# Shaping a minibinder for an acyl-CoA thioester hydrolase

The target, an acyl-CoA thioester hydrolase from Acetobacteraceae: MPRHHRATYRVYYEDTDALGVMYYAQYLAYAERGRTEALRTEGASVAEMVRLHGCGFVVRHVSLDCLKPVVLDDLITVVSGVTALGGATVKLNQILERDGVAVARLEVTLACVRPNGSPTRIPQRWREVLEGMRSGE

The starting binder, 70 residues long: GKYKWIPFRIKIDAKGNVYFVDKDGNEIKIDVKGYSEEELEKLKEFVKELLKNGILVPFLSPRALAKLLS

Folding the sequences together gives this model.
């Protein structure tokens, strides 16, 4: 039973430089879309967390390995899985794939925070969804 | 084409600082907000050296690259 979420995106002009090569920030943008969509698909959207609980995820740390170039018209699949879940924090590994080959890998640490930036416990419904995304091996 | 891709790493810390890290562990801050003129010149020299060696510079936006090299 897979615990990873997969979402596929087409690379457009807005994502590339003058040579048609995707700039690093867009790898981060696709990764963020992928993990956000994972939560939405499971009925635990980030927007709803903000509305119901007054808290949201912020990035504490990202390590992005850009392994291969991504170009205009590529189809990129974002594969997202949870590697650690704490009270206020979640760690994810994400892979961007093209044709089954990794083009980027990410390690991401998110913290659930109030609007003043103070950490707060991840609300239960979101915890359950994130727990379901844990890599079992 | 005419340019080589060399794998690279980007790190973002809790304060939002963005760093380029190559496979040899060389780190350079690429978020130029708050950079001194000296720091900007070091970044410019680094980018110019990459371009001279035919290496793609995908860790800067096209706008940022054009501004840096202007």
């Amino acid at each position: 039973m897979p615990r990873h979420h997969r979402a596929t995106y087409r690379v457009y002009y807005e994502d590339t430089d003058a040579l048609g090569v995707m700039y690093y920030a867009q790898y981060l943008a696709y990764a963020e879309r992928g993990r956000t969509e994972a939560l939405r698909t499971e009925g635990a959207s980030v927007a709803e967390m903000v509305r119901l609980h007054g808290c949201g995820f912020v990035v504490r740390h990202v390590s992005l390995d850009c392994l291969k170039p991504v170009v205009l018209d590529d189809l990129i699949t974002v594969v997202s899985g949870v590697t650690a879940l704490g009270g206020a924090t979640v760690k994810l590994n994400q892979i961007l794939e093209r044709d089954g080959v990794a083009v980027a890998r990410l390690e991401v640490t998110l913290a659930c925070v109030r609007p003043n930036g103070s950490p707060t416990r991840i609300p239960q419904r979101w915890r359950e969804v994130l727990e379901g995304m844990r890599s079992g091996e | 084409g005419k340019y080589k891709w060399i794998p690279f790493r980007i790190k973002i810390d809790a304060k939002g600082n963005v760093y380029f890290v190559d496979k040899d562990g060389n780190e350079i801050k690429i978020d130029v907000k708050g950079y001194s003129e000296e720091e900007l010149e070091k970044l410019k020299e680094f980018v110019k050296e990459l371009l001279k060696n035919g290496i793609l510079v995908p860790f800067l936006s096209p706008r940022a690259l054009a501004k840096l090299l202007s």

The site centers on a target strand running from V59 to C66. The first strand of the binder pairs with it, forming backbone hydrogen bonds from binder F8, I10 and I12 to target C66, L64 and V62, with a further bond from loop residue A14 to target R60. Binder R9 forms a salt bridge with target D65, and binder W5 lies against target C66 to P69. Nearby, target Y24 touches binder F8, I10, V18 and I30, while binder Y3, S61 and P62 reach target L19, Y23 and D17.

All structures here, and every verdict on whether binding rises, falls or holds, come from computation rather than measurement. Each variant is built on and compared with the reference, the best design up to that point. Mutations always refer to the binder.

## P7L/F8Y/D13M

The binder is changed by P7L/F8Y/D13M, and the predicted result is a large loss of binding. In the reference, P7 only grazes target C66 and L67, and D13 grazes R60. F8 is more involved, resting against target Y24 and C66, so an added hydroxyl may be hard to accommodate there. The variant cannot be placed confidently on the target, and the three effects cannot be separated.

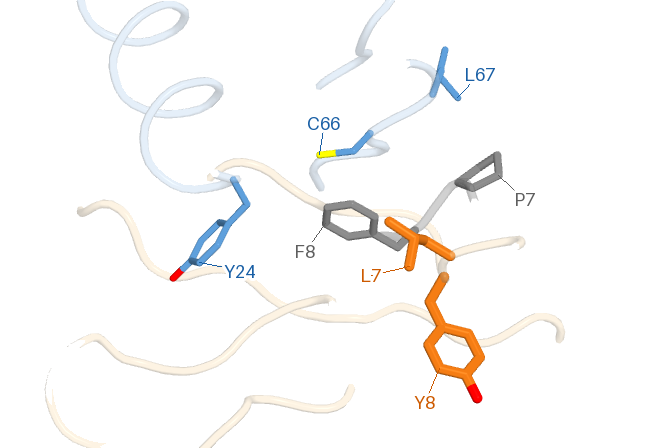
F8Y and P7L overlaid on the reference pose near target Y24, C66 and L67, with old side chains in gray, new ones in orange and target residues in blue. In every panel, a dashed line is a polar contact in that particular model; the text goes by what most predictions agree on, which may be fewer bonds.

## P62L

Swapped into the reference, P62L impairs predicted binding. P62 sits in the binder's second helix against target D17, and with leucine there no reliable complex emerges. Proline is compact and restrains the backbone, so leucine may loosen the local structure or fit poorly beside the charged aspartate.

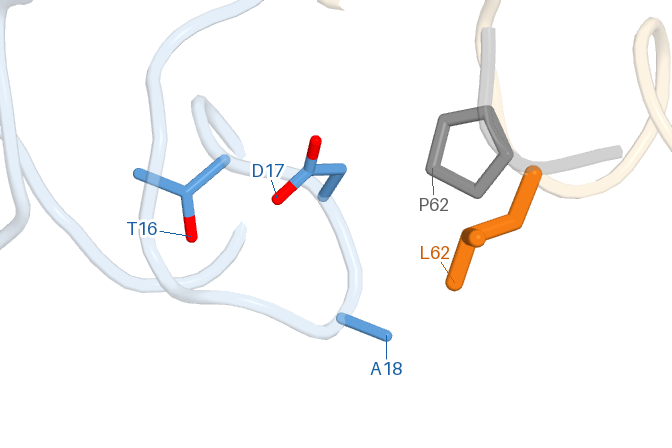
P62L beside target T16, D17 and A18.

## F8L/I10L/L56F

Carrying F8L/I10L/L56F, the binder is expected to attach much less firmly. F8 and I10 both meet target Y24 from the pairing strand, while loop residue L56 only brushes target L19 and V21. The new arrangement is uncertain. All three positions stay hydrophobic, which suggests that shape matters too: position 8 loses a flat ring, and position 10 loses the β-branching that favors strands.

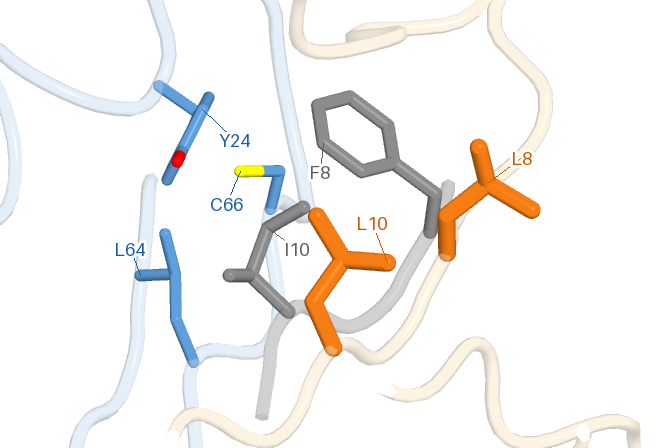
I10L and F8L with target Y24, L64 and C66.

## R9K/A14M/F59M

With R9K/A14M/F59M, predicted binding falls sharply and the model finds no dependable pose. Lysine keeps the charge that R9 offers target D65, but lacks arginine's broad hydrogen-bonding group. Methionine adds bulk where A14 sits against target R60, and replaces the F59 ring at the edge of target Y24. Any of these could contribute.

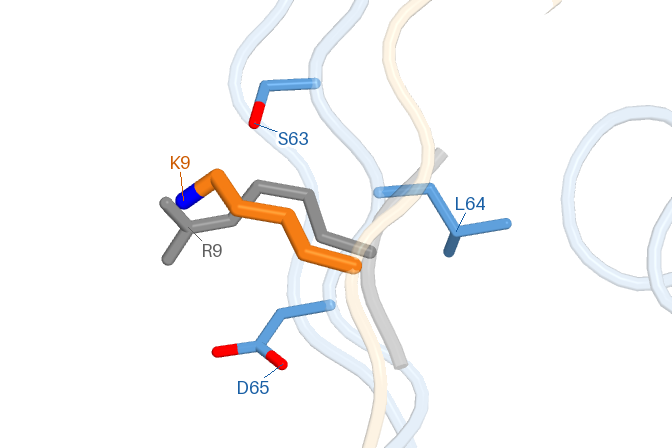
R9K opposite target S63, L64 and D65.

## K11I/D13E/F59V

Introduced into the reference, K11I/D13E/F59V weakens modelled binding. The original contacts are all marginal: K11 with target H61 and V62, D13 with R60, and F59 with Y24. The variant has no trustworthy pose, and the contacts do not explain the loss.

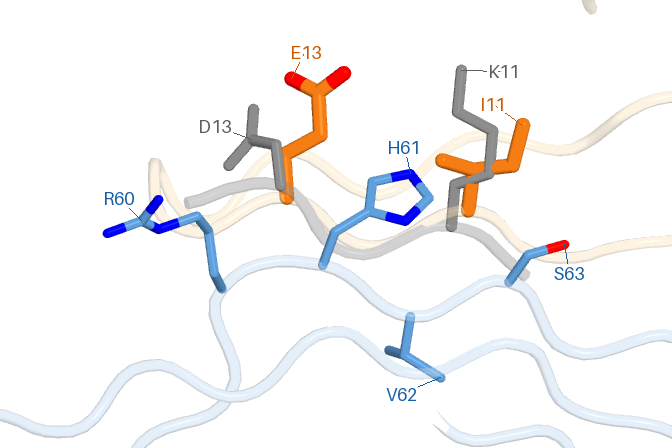
K11I and D13E along target R60, H61, V62 and S63.

## R9K/I10V/L60H

Bearing R9K/I10V/L60H, the binder is predicted to hold far less tightly. The salt bridge partner of target D65 is altered again, and valine shortens the side chain that reaches target Y24 and L64. Histidine puts a polar ring where L60 skims target Y23 and Y24. With the placement unresolved, R9K is a suspect common to two losses, though it is not isolated in either.

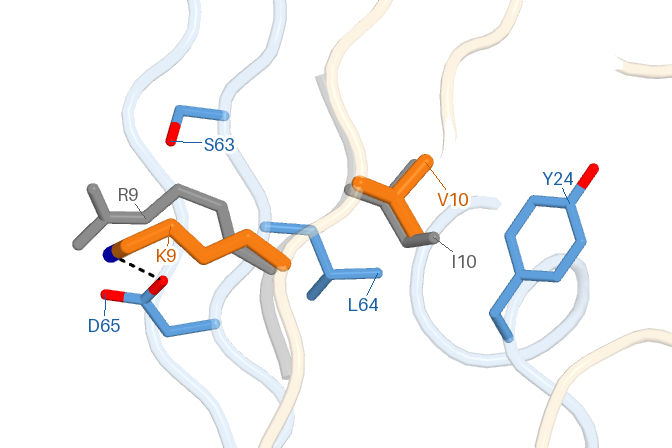
I10V and R9K near target Y24, S63, L64 and D65.

## R9Y

The binder is changed by R9Y alone, and a severe drop in predicted binding follows. No convincing pose remains. Tyrosine is uncharged and cannot form the salt bridge with target D65, so the simplest inference is that this charge pair helps secure the paired strands.

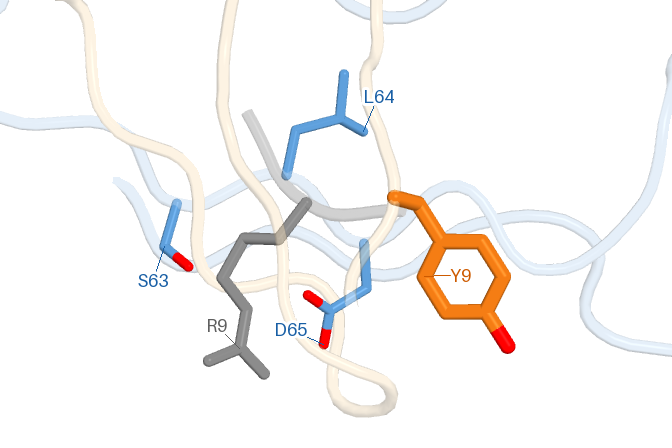
R9Y overlaid on the reference pose beside target S63, L64 and D65.

## G1S/K11I/D31N

Added to the reference, G1S/K11I/D31N boosts predicted binding, and this variant becomes the new reference. Positions 1 and 31 make no consistent contact with the target before or after. At position 11, lysine only grazed target H61 and V62, whereas isoleucine settles against H61 and S63.

A β-branched side chain suits a strand and offers a compact surface to its neighbors across the pairing. K11I is thus the likeliest source of the gain, although it is not tested alone. Its earlier loss alongside D13E and F59V shows how companions can obscure the effect of a mutation.

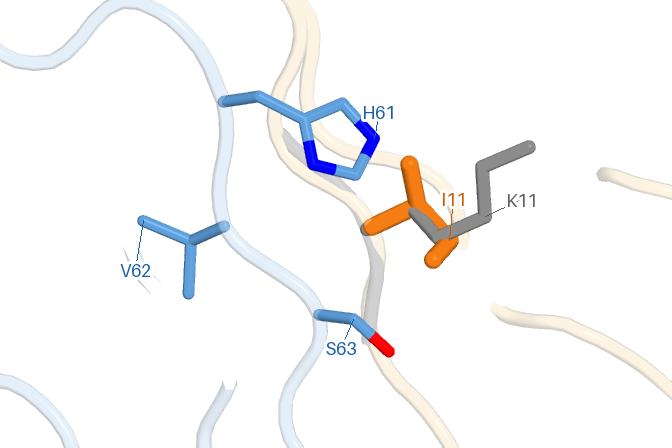
K11I facing target H61, V62 and S63.

## I12L/I30A/F59I

Carrying I12L/I30A/F59I, the binder is expected to attach much more weakly. In the current reference, I12 lies against target V62, and both I30 and F59 touch target Y24. The mutations remove β-branching from a strand position and shrink the cover around the tyrosine. Either could matter, but the variant yields no reliable structure of the complex to distinguish them.

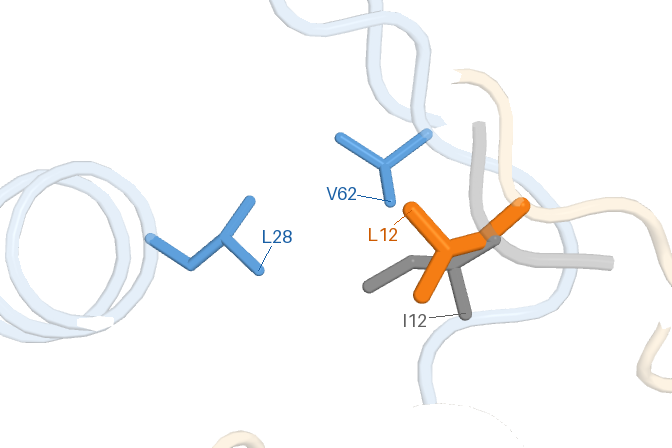
I12L near target L28 and V62.

## I10M

The single change I10M brings a large predicted impairment, leaving the binding pose uncertain. I10 fits against target Y24 and L64 while its backbone bonds to L64. Methionine is also hydrophobic, but longer, unbranched and more flexible. Together with the losses of variants containing I10L and I10V, this suggests that the position needs the particular size and shape of isoleucine.

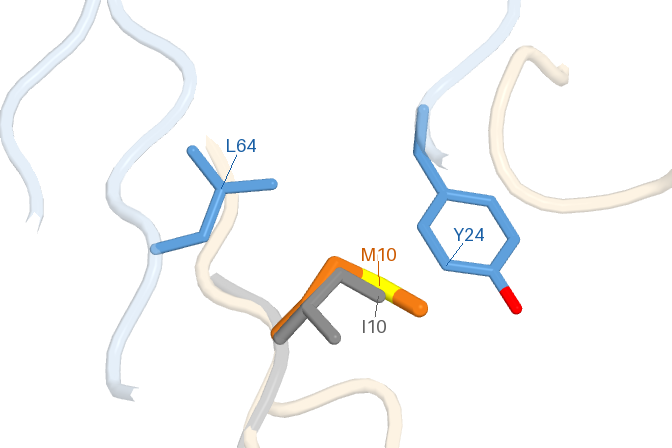
I10M with target Y24 and L64.

## A14L

Placed in the reference, A14L greatly reduces modelled binding, and the binder no longer docks convincingly. A14 sits against target R60 and shares a backbone hydrogen bond with it at the end of the strand pairing. A larger side chain probably hinders that close approach, a reading that also fits the variant containing A14M.

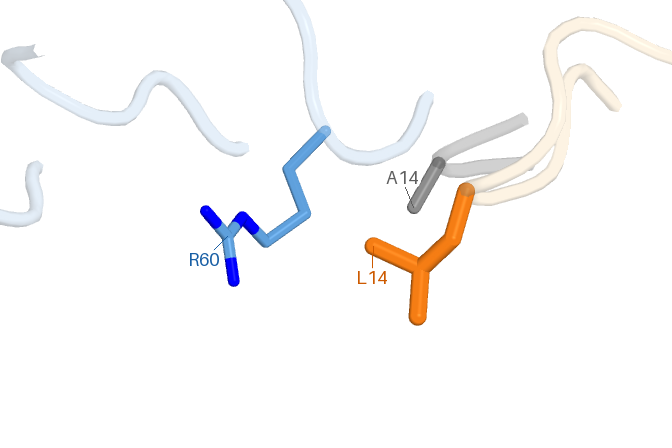
A14L next to target R60.

## W5F/I12V/L50Y

With W5F/I12V/L50Y, the binder is predicted to attach much more firmly, and the variant takes over as the reference. F5 covers the same target residues as tryptophan did, C66 to P69. V12 keeps both the backbone bond and the side-chain contact with target V62. Position 50, in the first helix, has no lasting target contact as either residue.

The differences appear elsewhere. Binder Y3, P7 and L56 gain contact with target L19, L67 and V21, respectively, while F8 loses its contact with Y24. Slightly smaller side chains at positions 5 and 12 may let the binder seat better, but no single mutation can be credited.

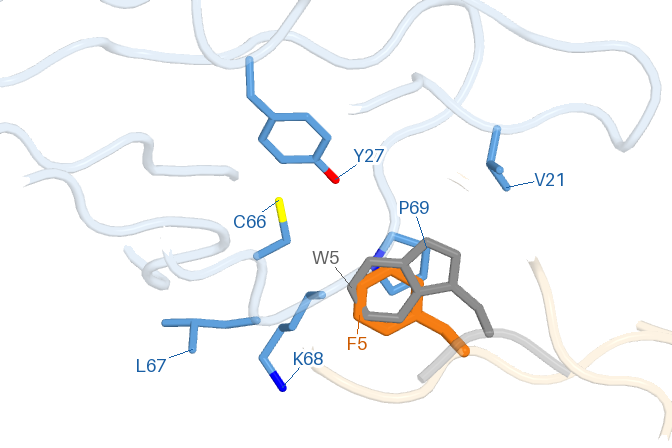
W5F among target V21, Y27 and C66 to P69.

## F8G/V57Q/P62D

The binder is changed by F8G/V57Q/P62D, and predicted binding drops steeply, with no credible pose. Glycine removes the ring lying against target C66 and makes the strand more flexible. Glutamine adds polarity where V57 brushes target D17 and L19. P62 touches target D17 and Y23, so aspartate there could be repelled by D17. All three are plausible contributors.

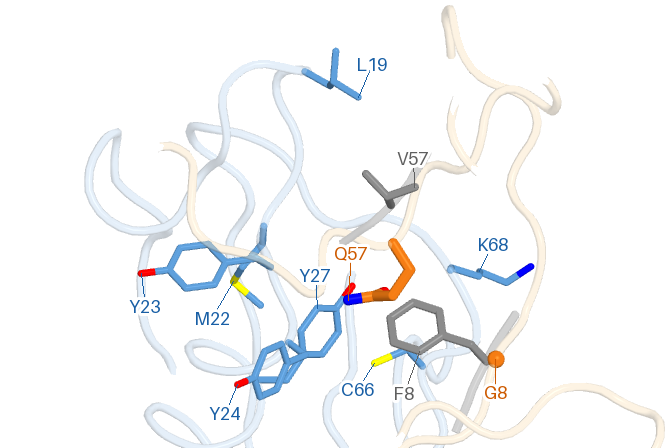
V57Q and F8G overlaid on the reference pose, near target residues including L19, Y23, Y24 and C66.

## L60A

Swapped into the reference, L60A improves predicted binding, and this variant is carried forward. Loop residue L60 only skims target Y23 and Y24, and alanine keeps just a faint contact with Y23. Meanwhile binder L69, in the second helix, gains contact with target L19. Trimming a side chain that offers the interface little may allow this helix to settle closer, so the benefit is probably indirect.

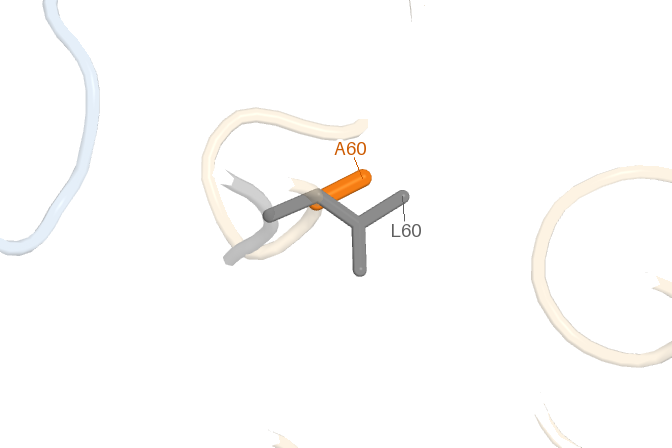
L60A, with no target residue close enough to be drawn.

## V12S/A60M/P62E

Carrying V12S/A60M/P62E, the binder is expected to hold much less firmly. S12 keeps the backbone pairing with target V62 and adds a hydrogen bond to its backbone, but gives up the hydrophobic contact. M60 makes no consistent target contact, and E62 leaves target D17 and Y23 and merely grazes L19.

Elsewhere, binder F59 gains contact with target Y24, but Y3 loses L19, I11 loses H61, and A14 loses its backbone bond to R60. The extra hydrogen bond apparently cannot offset this wider loosening, whichever mutation drives it.

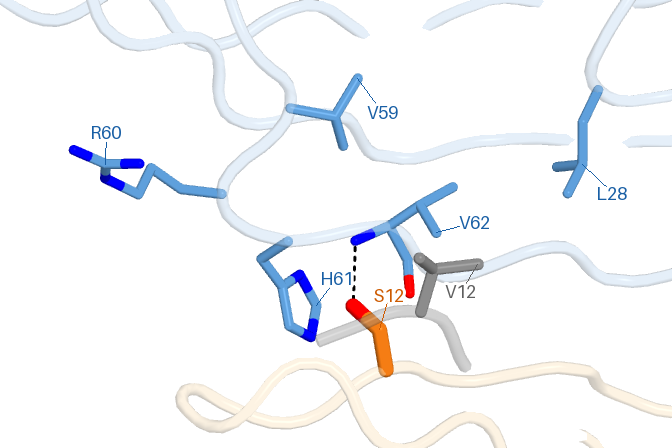
V12S near target L28 and V59 to V62.

## I11Y

The binder is changed by I11Y, and the predicted consequence is a large loss of binding. Isoleucine sits snugly against target H61 and S63, whereas the larger tyrosine only brushes H61, V62 and S63. Binder F59 gains contact with target Y24, but L56, P62 and L65 lose contacts with target L19, Y23 and D17, respectively. A poor fit on the strand seems to shift the binder enough to disturb the other side of the interface.

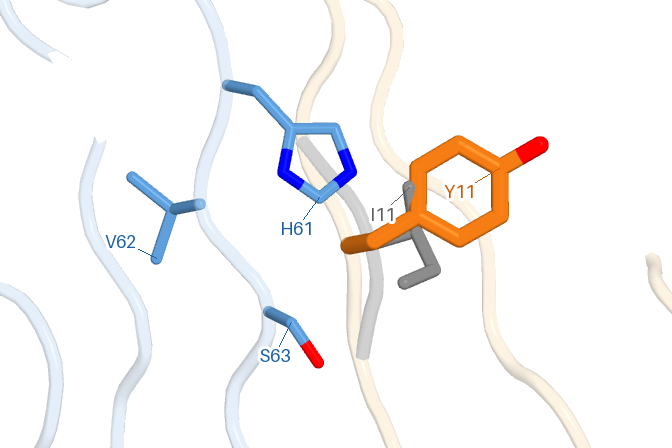
I11Y facing target H61, V62 and S63.

## The resulting design

The best design carries G1S/W5F/K11I/I12V/D31N/L50Y/L60A. It is predicted to bind far better than the starting binder, and its interface is modelled with confidence.

Its sequence: SKYKFIPFRIIVDAKGNVYFVDKDGNEIKINVKGYSEEELEKLKEFVKEYLKNGILVPFASPRALAKLLS

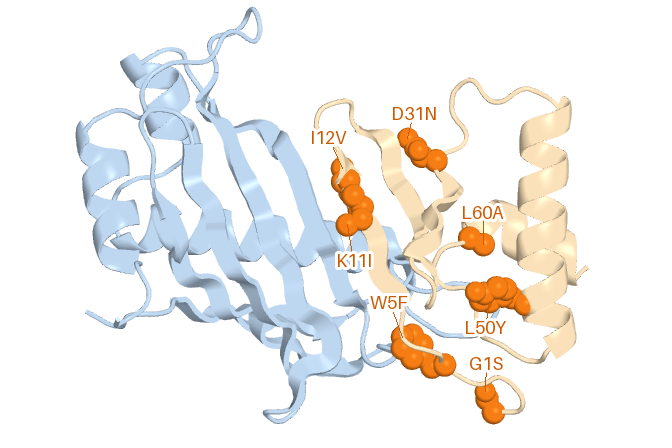
The whole final complex, with the target in pale blue, the binder in pale orange and side chains that differ from the start as orange spheres.

## What this target wants from a binder

The predictions favor a binder strand paired with target R60 to C66, with closely fitted side chains along it. The clearest preferences, from single mutations, are arginine at binder position 9 for target D65, isoleucine at 10 for Y24 and L64, isoleucine at 11 for H61 and S63, and a small alanine at 14 beside R60. Combined mutations give weaker support to phenylalanine at 8 against Y24 and C66, valine at 12 against V62, and phenylalanine at 5 over C66 to P69.

Beside the strand, the favored design surrounds target Y24 with binder F8, I10, V18 and I30, and covers target L19 with Y3, L56, L65 and L69. Proline is preferred at binder position 62, against D17 and Y23, and a small residue at 60.

The predictions argue against losing the charge at position 9, reshaping 10, or adding bulk at 11 or 14. Variants with serine at 12 or an acid at 62 also fare poorly, though these changes are not isolated. Across the interface, a hydrophobic replacement appears to need the right shape as well as the right chemistry.